Engineer: The binder covers a helical face and the neighbouring loops of a PiggyBac transposable element-derived protein domain-containing protein from Bacillales, possibly a single domain of it.

The target is: MNTIPQSIIQSKYLMGTLNLFLKHHKLRRYCSNQYIDVVNETINVSALKRISRPWSKSEKFMLALALHLYNESNKVNLSDMDCLDDVNKRLAFEAIHLRFQ

The starting design, a 66-residue minibinder, is: SKLAVIADMKAFLREDRPETKRAIRELPRAHPGELSEAEAREALRETDELHRKDMIKLSEMAVQLQ

This is the structural model for those sequences.
């Protein structure tokens, strides 16, 4: 899975992920090209995982969801949504909708 | 909507650009010996080209989603 060329990733796979990065209070700090390469449709997963080590459980879940929607190799535990406030829960559902609609 | 996500990403990149360029311009003075003035100028040109490519790509994605 990780060896599949990123050139075949479709724009629709990225929209939910971008929405999370653009709207989430912590993820918004990492919308820059260092972390999201719009032209190649890639995300610097290793850098984001390293940066996120000290993040809260809620913040870690939102990153994991964003990465999962992008290329599915990053797994999420849906029961962790219990740690989300109403705003982040709505963001999570919106991103899922964007990805699969 | 997906088009709204693209518009938001474009807006983010436009808002972030002046700060990015300011930070690059200051690196030679903030970190002597790590980055020369010539390297900073090249980084600025690269940032301008990257911005152009990003905007073109986002516009293409918007067309594809219509």
């Amino acid at each position: 899975m990780n060896t599949i060329p990123q050139s075949i990733i479709q724009s629709k796979y990225l929209m939910g992920t971008l929405n999370l990065f653009l709207k989430h209070h912590k993820l918004r700090r990492y919308c820059s090209n260092q972390y999201i390469d719009v032209v190649n449709e890639t995300i610097n997963v290793s850098a984001l995982k390293r940066i996120s080590r000290p993040w809260s459980k809620s913040e870690k879940f939102m990153l994991a969801l964003a990465l999962h929607l992008y290329n599915e190799s990053n797994k999420v535990n849906l029961s962790d949504m219990d740690c989300l406030d109403d705003v982040n829960k709505r963001l999570a559902f919106e991103a899922i909708h964007l990805r699969f609609q | 909507s997906k088009l709204a996500v693209i518009a938001d990403m474009k807006a983010f990149l436009r808002e972030d650009r002046p700060e990015t360029k300011r930070a690059i311009r200051e690196l030679p003075r903030a970190h002597p010996g790590e980055l020369s003035e010539a390297e900073a100028r090249e980084a600025l040109r690269e940032t301008d080209e990257l911005h152009r490519k990003d905007m073109i790509k986002l516009s293409e994605m918007a067309v594809q989603l219509q």

Analyst: That surface includes M15, L18, N19, L22 and L98 on the target's helices, and C31, N33, V38, V39 and E41 in its loops. Structures and outcomes here are all computed, with no experiment behind them. Each variant is compared with the baseline, the best design so far.

Engineer: Take V5A/M9Y/D54R. In the binder's first helix, V5 rests on target M15, L18, N19 and L98, and M9 on L22. In its second, D54 grazes target N33, V38 and V39. What is the expected effect?

Analyst: Binding is expected to diminish sharply. No reliable pose emerges, and with three simultaneous mutations none can be singled out.

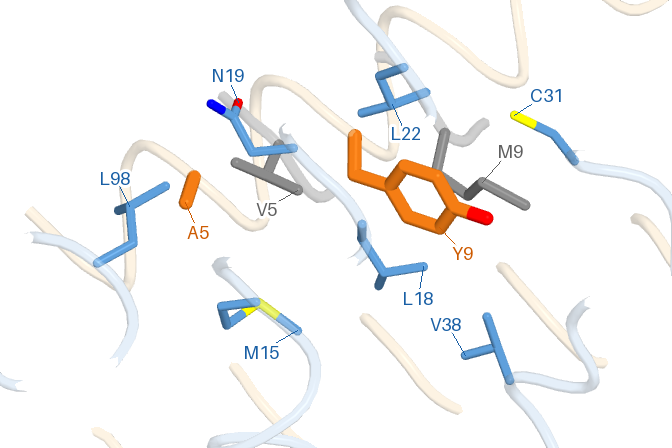
M9Y and V5A near target M15, L18, N19 and L22, with old side chains gray, new ones orange and target residues blue. Here and below, any dashes link polar atoms that lie close in one sampled model; some don't hold up in repeat predictions, and the text doesn't count them.

Engineer: In M9Q/F12Y/L50Q, binder M9 starts against target L22, F12 against L22 and C31, and L50 against N33. Does this favour or disfavour binding?

Analyst: The prediction strongly disfavours it. The binder docks differently: Q9 meets target M15, Y12 lies on L98 and hydrogen-bonds to E94, and Q50 only brushes L22 and R28. Making all three more polar may undermine the original fit.

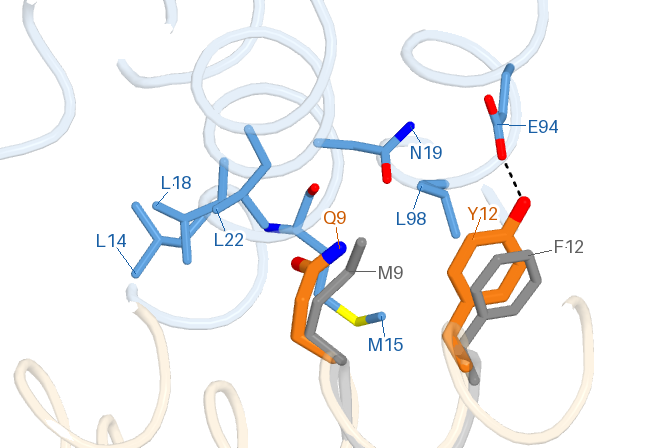
F12Y and M9Q near target M15, L22, E94 and L98, with the old binder laid onto the new pose.

Engineer: Binder K57, in the second helix, lies along target V38 and V39 and forms a salt bridge with E41. How is binding affected by K57L?

Analyst: Very negatively, by prediction, with no dependable pose. Leucine is hydrophobic like lysine's stem but cannot pair with glutamate, which probably matters.

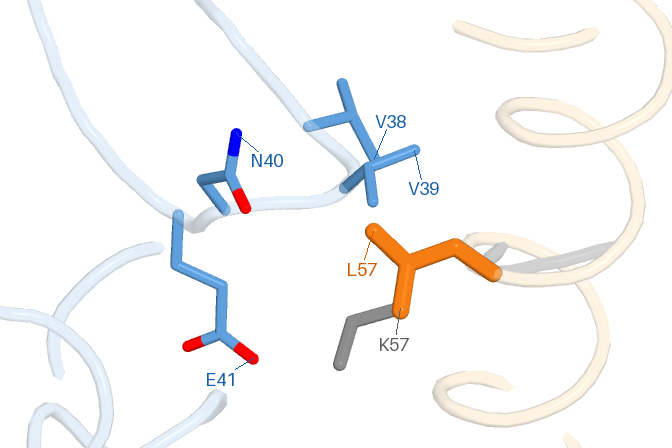
K57L near target V38, V39 and E41, with the variant laid onto the earlier design's pose.

Engineer: Is binding impaired by K57F, replacing that same bridging lysine?

Analyst: Yes, it is predicted to be badly impaired, again without a trustworthy pose. Neither an aliphatic nor an aromatic group substitutes, suggesting that the charge facing target E41 is important.

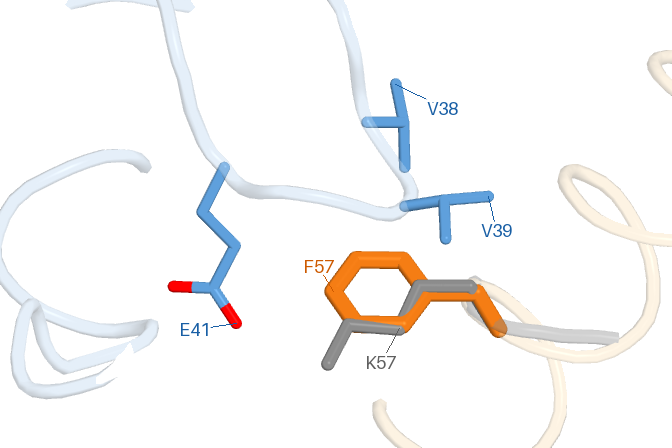
K57F near target V38, V39 and E41, with the variant laid onto the earlier design's pose.

Engineer: Binder D54 only skims target N33, V38 and V39. What should D54S do?

Analyst: It is expected to enhance binding, and becomes the baseline. Serine skims the same residues, while binder F12 gains contact with target S32. Removing a negative charge beside two valines, on a loop that also carries acidic residues, may be the benefit.

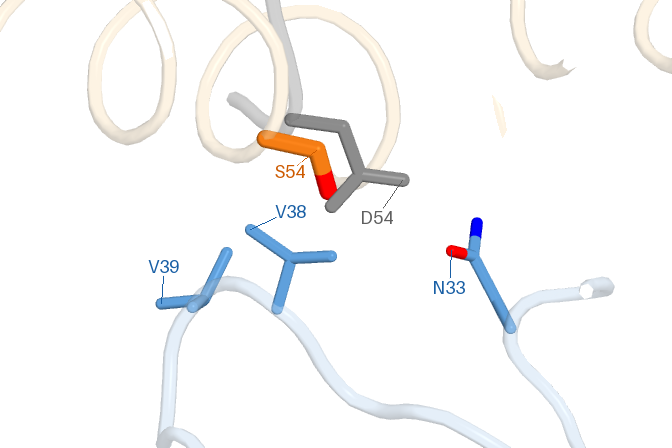
D54S beside target N33, V38 and V39.

Engineer: Binder M9 now touches target L22 and V38. Does M9Y alone favour or disfavour binding?

Analyst: It does neither in the prediction, so methionine stays. Tyrosine reaches target L18, L22, C31 and V38 and hydrogen-bonds to the C31 backbone. Elsewhere, binder L50 gains target V39 and binder M61 loses E41. There is evidently room for a ring, but no net reward.

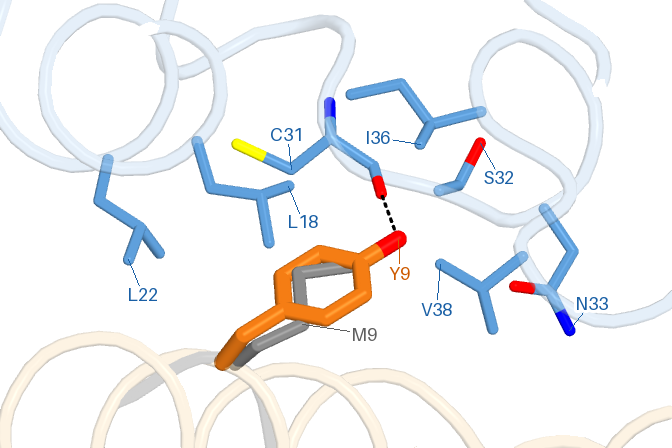
M9Y among target L18, L22, C31 and V38.

Engineer: Binder V5 sits against target M15, L18 and N19. How does V5A alone affect binding?

Analyst: The modelled effect is severely negative, and no convincing pose remains. Alanine is probably too small to fill this largely hydrophobic spot. This mutation could be enough to explain the first variant's result.

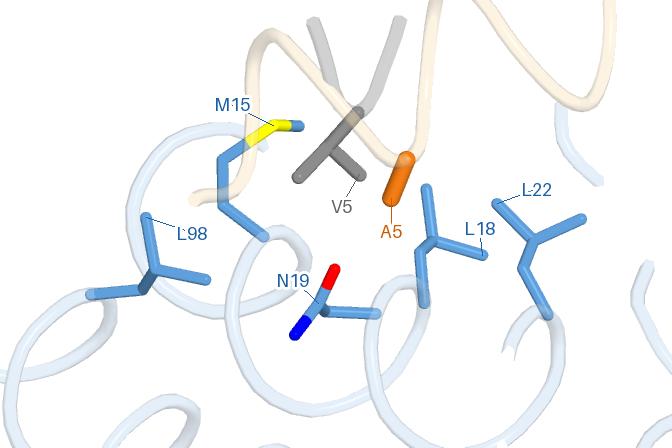
V5A near target M15, L18 and N19, with the variant laid onto the earlier design's pose.

Engineer: Consider M9Y/L13I/K57P. Binder M9 touches target L22 and V38, L13 grazes N33, and K57 contacts V38 and bridges to E41. Is binding impaired?

Analyst: Yes, heavily, according to the prediction, which finds no secure pose. M9Y was tolerated alone. K57P is the likeliest cause, since proline removes the charge and disrupts helices, but it is not separated from L13I.

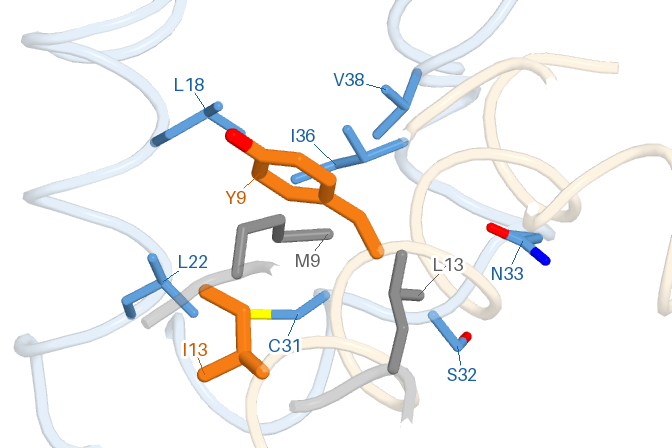
M9Y and L13I near target L22, C31, N33 and V38, with the variant laid onto the earlier design's pose.

Engineer: S1, at the binder's tip, makes glancing contact with target L98. What is expected of S1V?

Analyst: A large drop in predicted binding. Valine does settle against target L98, while binder M61 loses E41. That loss also accompanied the harmless M9Y, so the contacts don't explain the drop.

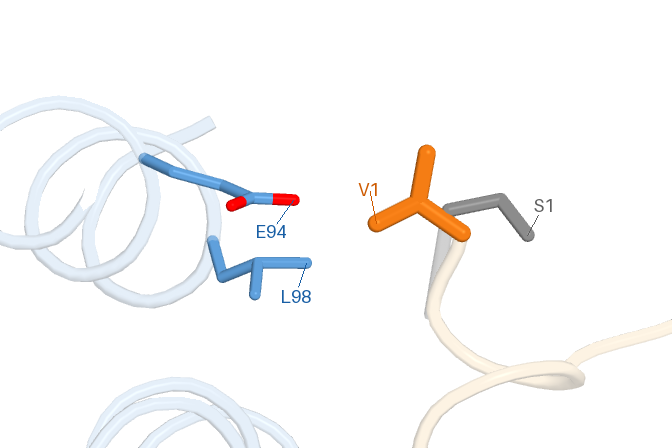
S1V beside target E94 and L98.

Engineer: Binder F12 leans on target C31 and S32. Does F12W favour or disfavour binding?

Analyst: It greatly disfavours computed binding. Tryptophan touches target L22 and C31 but gives up S32. Binder K2 gains a hydrogen bond to the target's Q101 backbone, binder M9 gains C31, and binder M61 loses E41. The larger ring may nudge the binder out of its best fit.

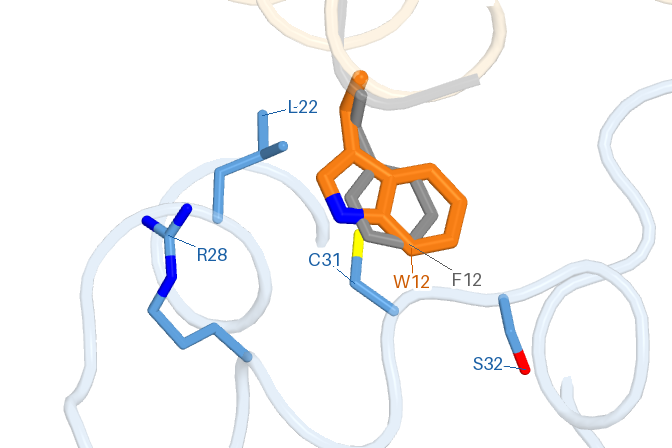
F12W near target L22, C31 and S32.

Engineer: How is binding affected by V5N, at the valine covering target M15, L18 and N19?

Analyst: Negatively in the prediction, though less so than with alanine. Asparagine hydrogen-bonds to target N19 and touches L22, but leaves M15 and L18. Binder D8 and M9 pick up target L22 and C31 respectively, while binder K57 loses V38 and M61 loses E41. A hydrogen bond seems a poor trade for valine's hydrophobic fit.

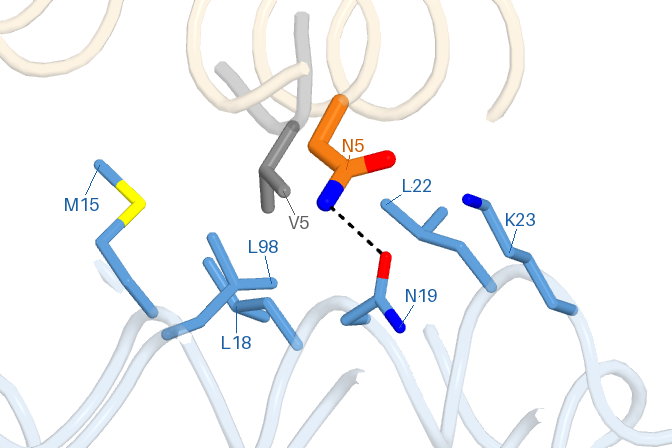
V5N near target M15, L18, N19 and L22.

Engineer: Binder L50, in the second helix, rests on target N33. Is binding impaired by L50M?

Analyst: No, predicted binding is preserved, and the baseline stands. Methionine keeps target N33 and adds V39, and binder K2 gains Q101. Either hydrophobic side chain appears to serve.

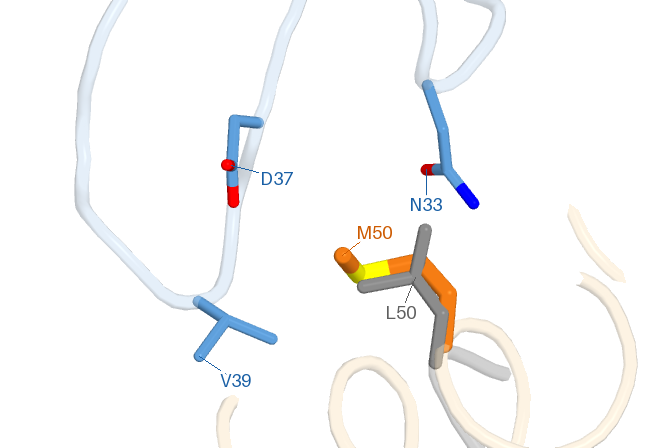
L50M near target N33, D37 and V39.

Engineer: Binder D16, in the first helix, just brushes target S32. What is the expected effect of D16E?

Analyst: Essentially none, so it is not kept. Glutamate makes no lasting target contact; binder S54 gains target V38 and binder M61 loses S11. Keeping the same charge at the rim probably changes little.

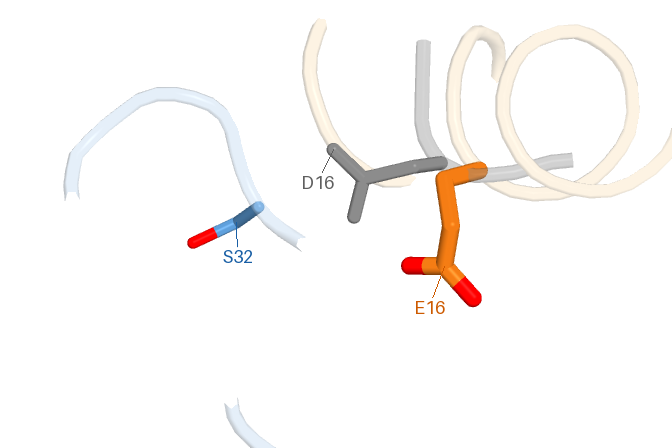
D16E near target S32.

Engineer: Binder K2 begins the first helix, against target M15 and L98. Does K2N favour or disfavour binding?

Analyst: It favours predicted binding and joins D54S in the baseline. Asparagine keeps target M15 but releases L98. Binder L65 gains target S11 and K12, while binder M61 loses S11. A shorter, neutral side chain may let the end of the second helix settle closer.

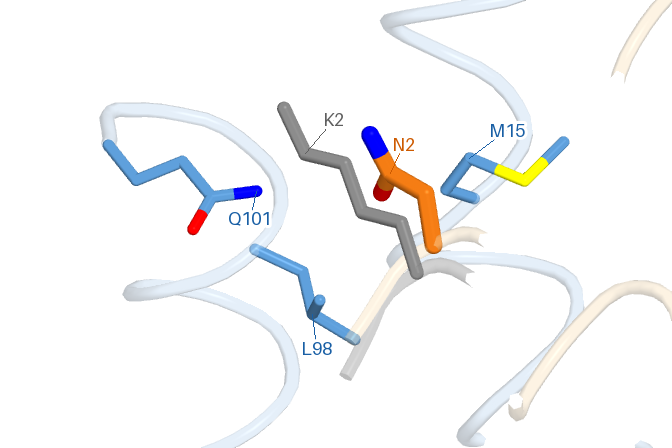
K2N near target M15, L98 and Q101.

Engineer: Binder R17, in the first helix, has no consistent target contact. How is binding affected by R17H?

Analyst: It isn't, really, as modelled, and arginine stays. Histidine also stays clear of the target, which likely explains the indifference, although binder M9 loses target V38.

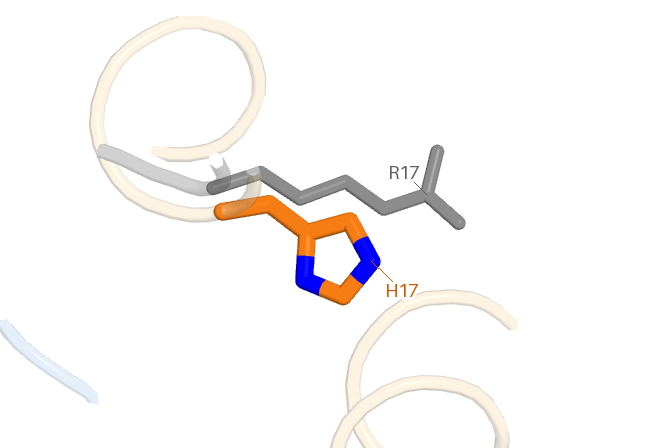
R17H, with no target residue close enough to be drawn.

Engineer: In D8G/P28A/S54Q, binder D8 grazes target L22 and K23, P28 has no stable target contact, and S54 skims V38 and V39. Is binding impaired?

Analyst: Not at all; it is predicted to be enhanced, and all three enter the baseline. G8 lightly touches target L22, A28 stays away, and Q54 brushes N33, V38 and V39. Binder F12 loses contact with target L22. These contacts offer no clear explanation, and no single mutation can take the credit.

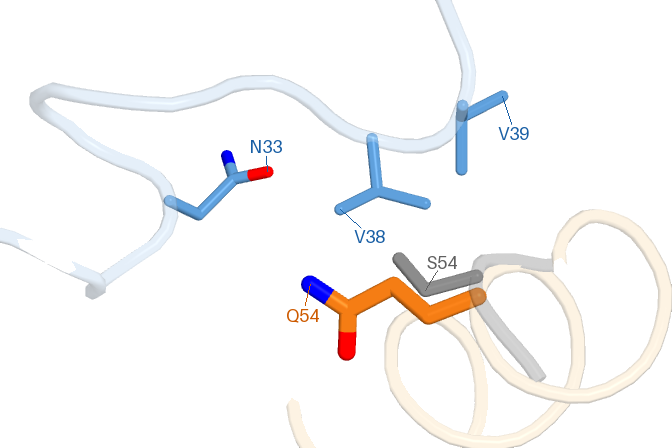
S54Q beside target N33, V38 and V39.

Engineer: Binder V5 still sits on target M15, L18 and N19. What is the expected effect of V5R?

Analyst: Binding is expected to diminish greatly. Arginine touches target M15 and L98 and hydrogen-bonds to N19, but loses L18. Alanine, asparagine and arginine all fall short, suggesting that this spot needs both valine's size and its nonpolar character.

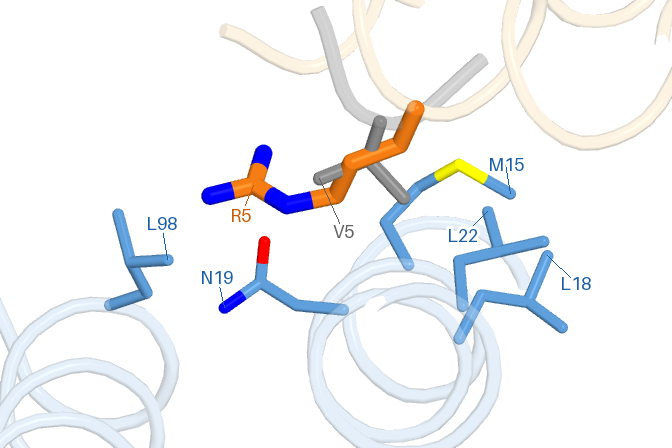
V5R among target M15, L18, N19 and L98.

Engineer: Which design comes out best overall?

Analyst: The one carrying K2N/D8G/P28A/D54Q relative to the start. Its predicted binding is far better than the starting design's, and its modelled interface is confident.

Its sequence is: SNLAVIAGMKAFLREDRPETKRAIRELARAHPGELSEAEAREALRETDELHRKQMIKLSEMAVQLQ

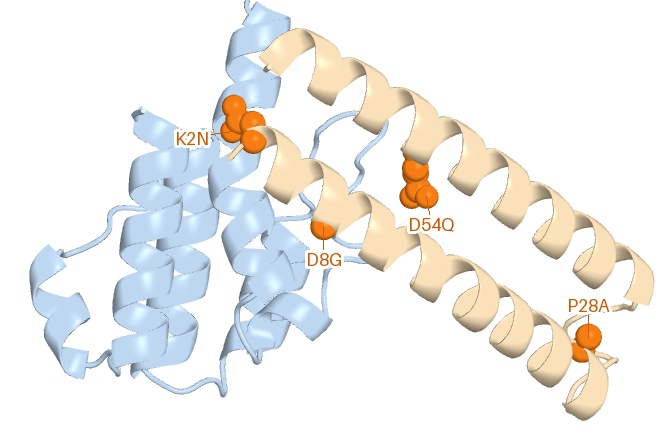
The whole final complex, with the target pale blue, the binder pale orange and side chains that differ from the start as orange spheres.

Engineer: What does this target want from a binder?

Analyst: The predictions favour a compact hydrophobic side chain at binder position 5, against target M15, L18 and N19, and a positive one at 57, lying along target V38 and V39 and pairing with E41. Valine and lysine beat every replacement tried. At binder position 12, phenylalanine suits target C31 and S32 better than tryptophan. Position 9, facing target L22 and V38, accepts methionine or tyrosine, and position 50, on target N33, accepts leucine or methionine.

Binder I6, L58, M61 and L65 complete the interface, touching target M15, V38, E41 and the S11, K12 and M15 patch respectively, though none was varied. At the edges, the predictions favour neutral polar residues: serine or glutamine at binder position 54, and asparagine at 2, which in the final model hydrogen-bonds to target Q101.

They argue against shrinking binder V5 or making it polar, replacing K57 with a hydrophobic residue, enlarging F12, or putting valine at position 1. Extra contacts alone are a poor guide, since several variants gain them with no improvement in predicted binding.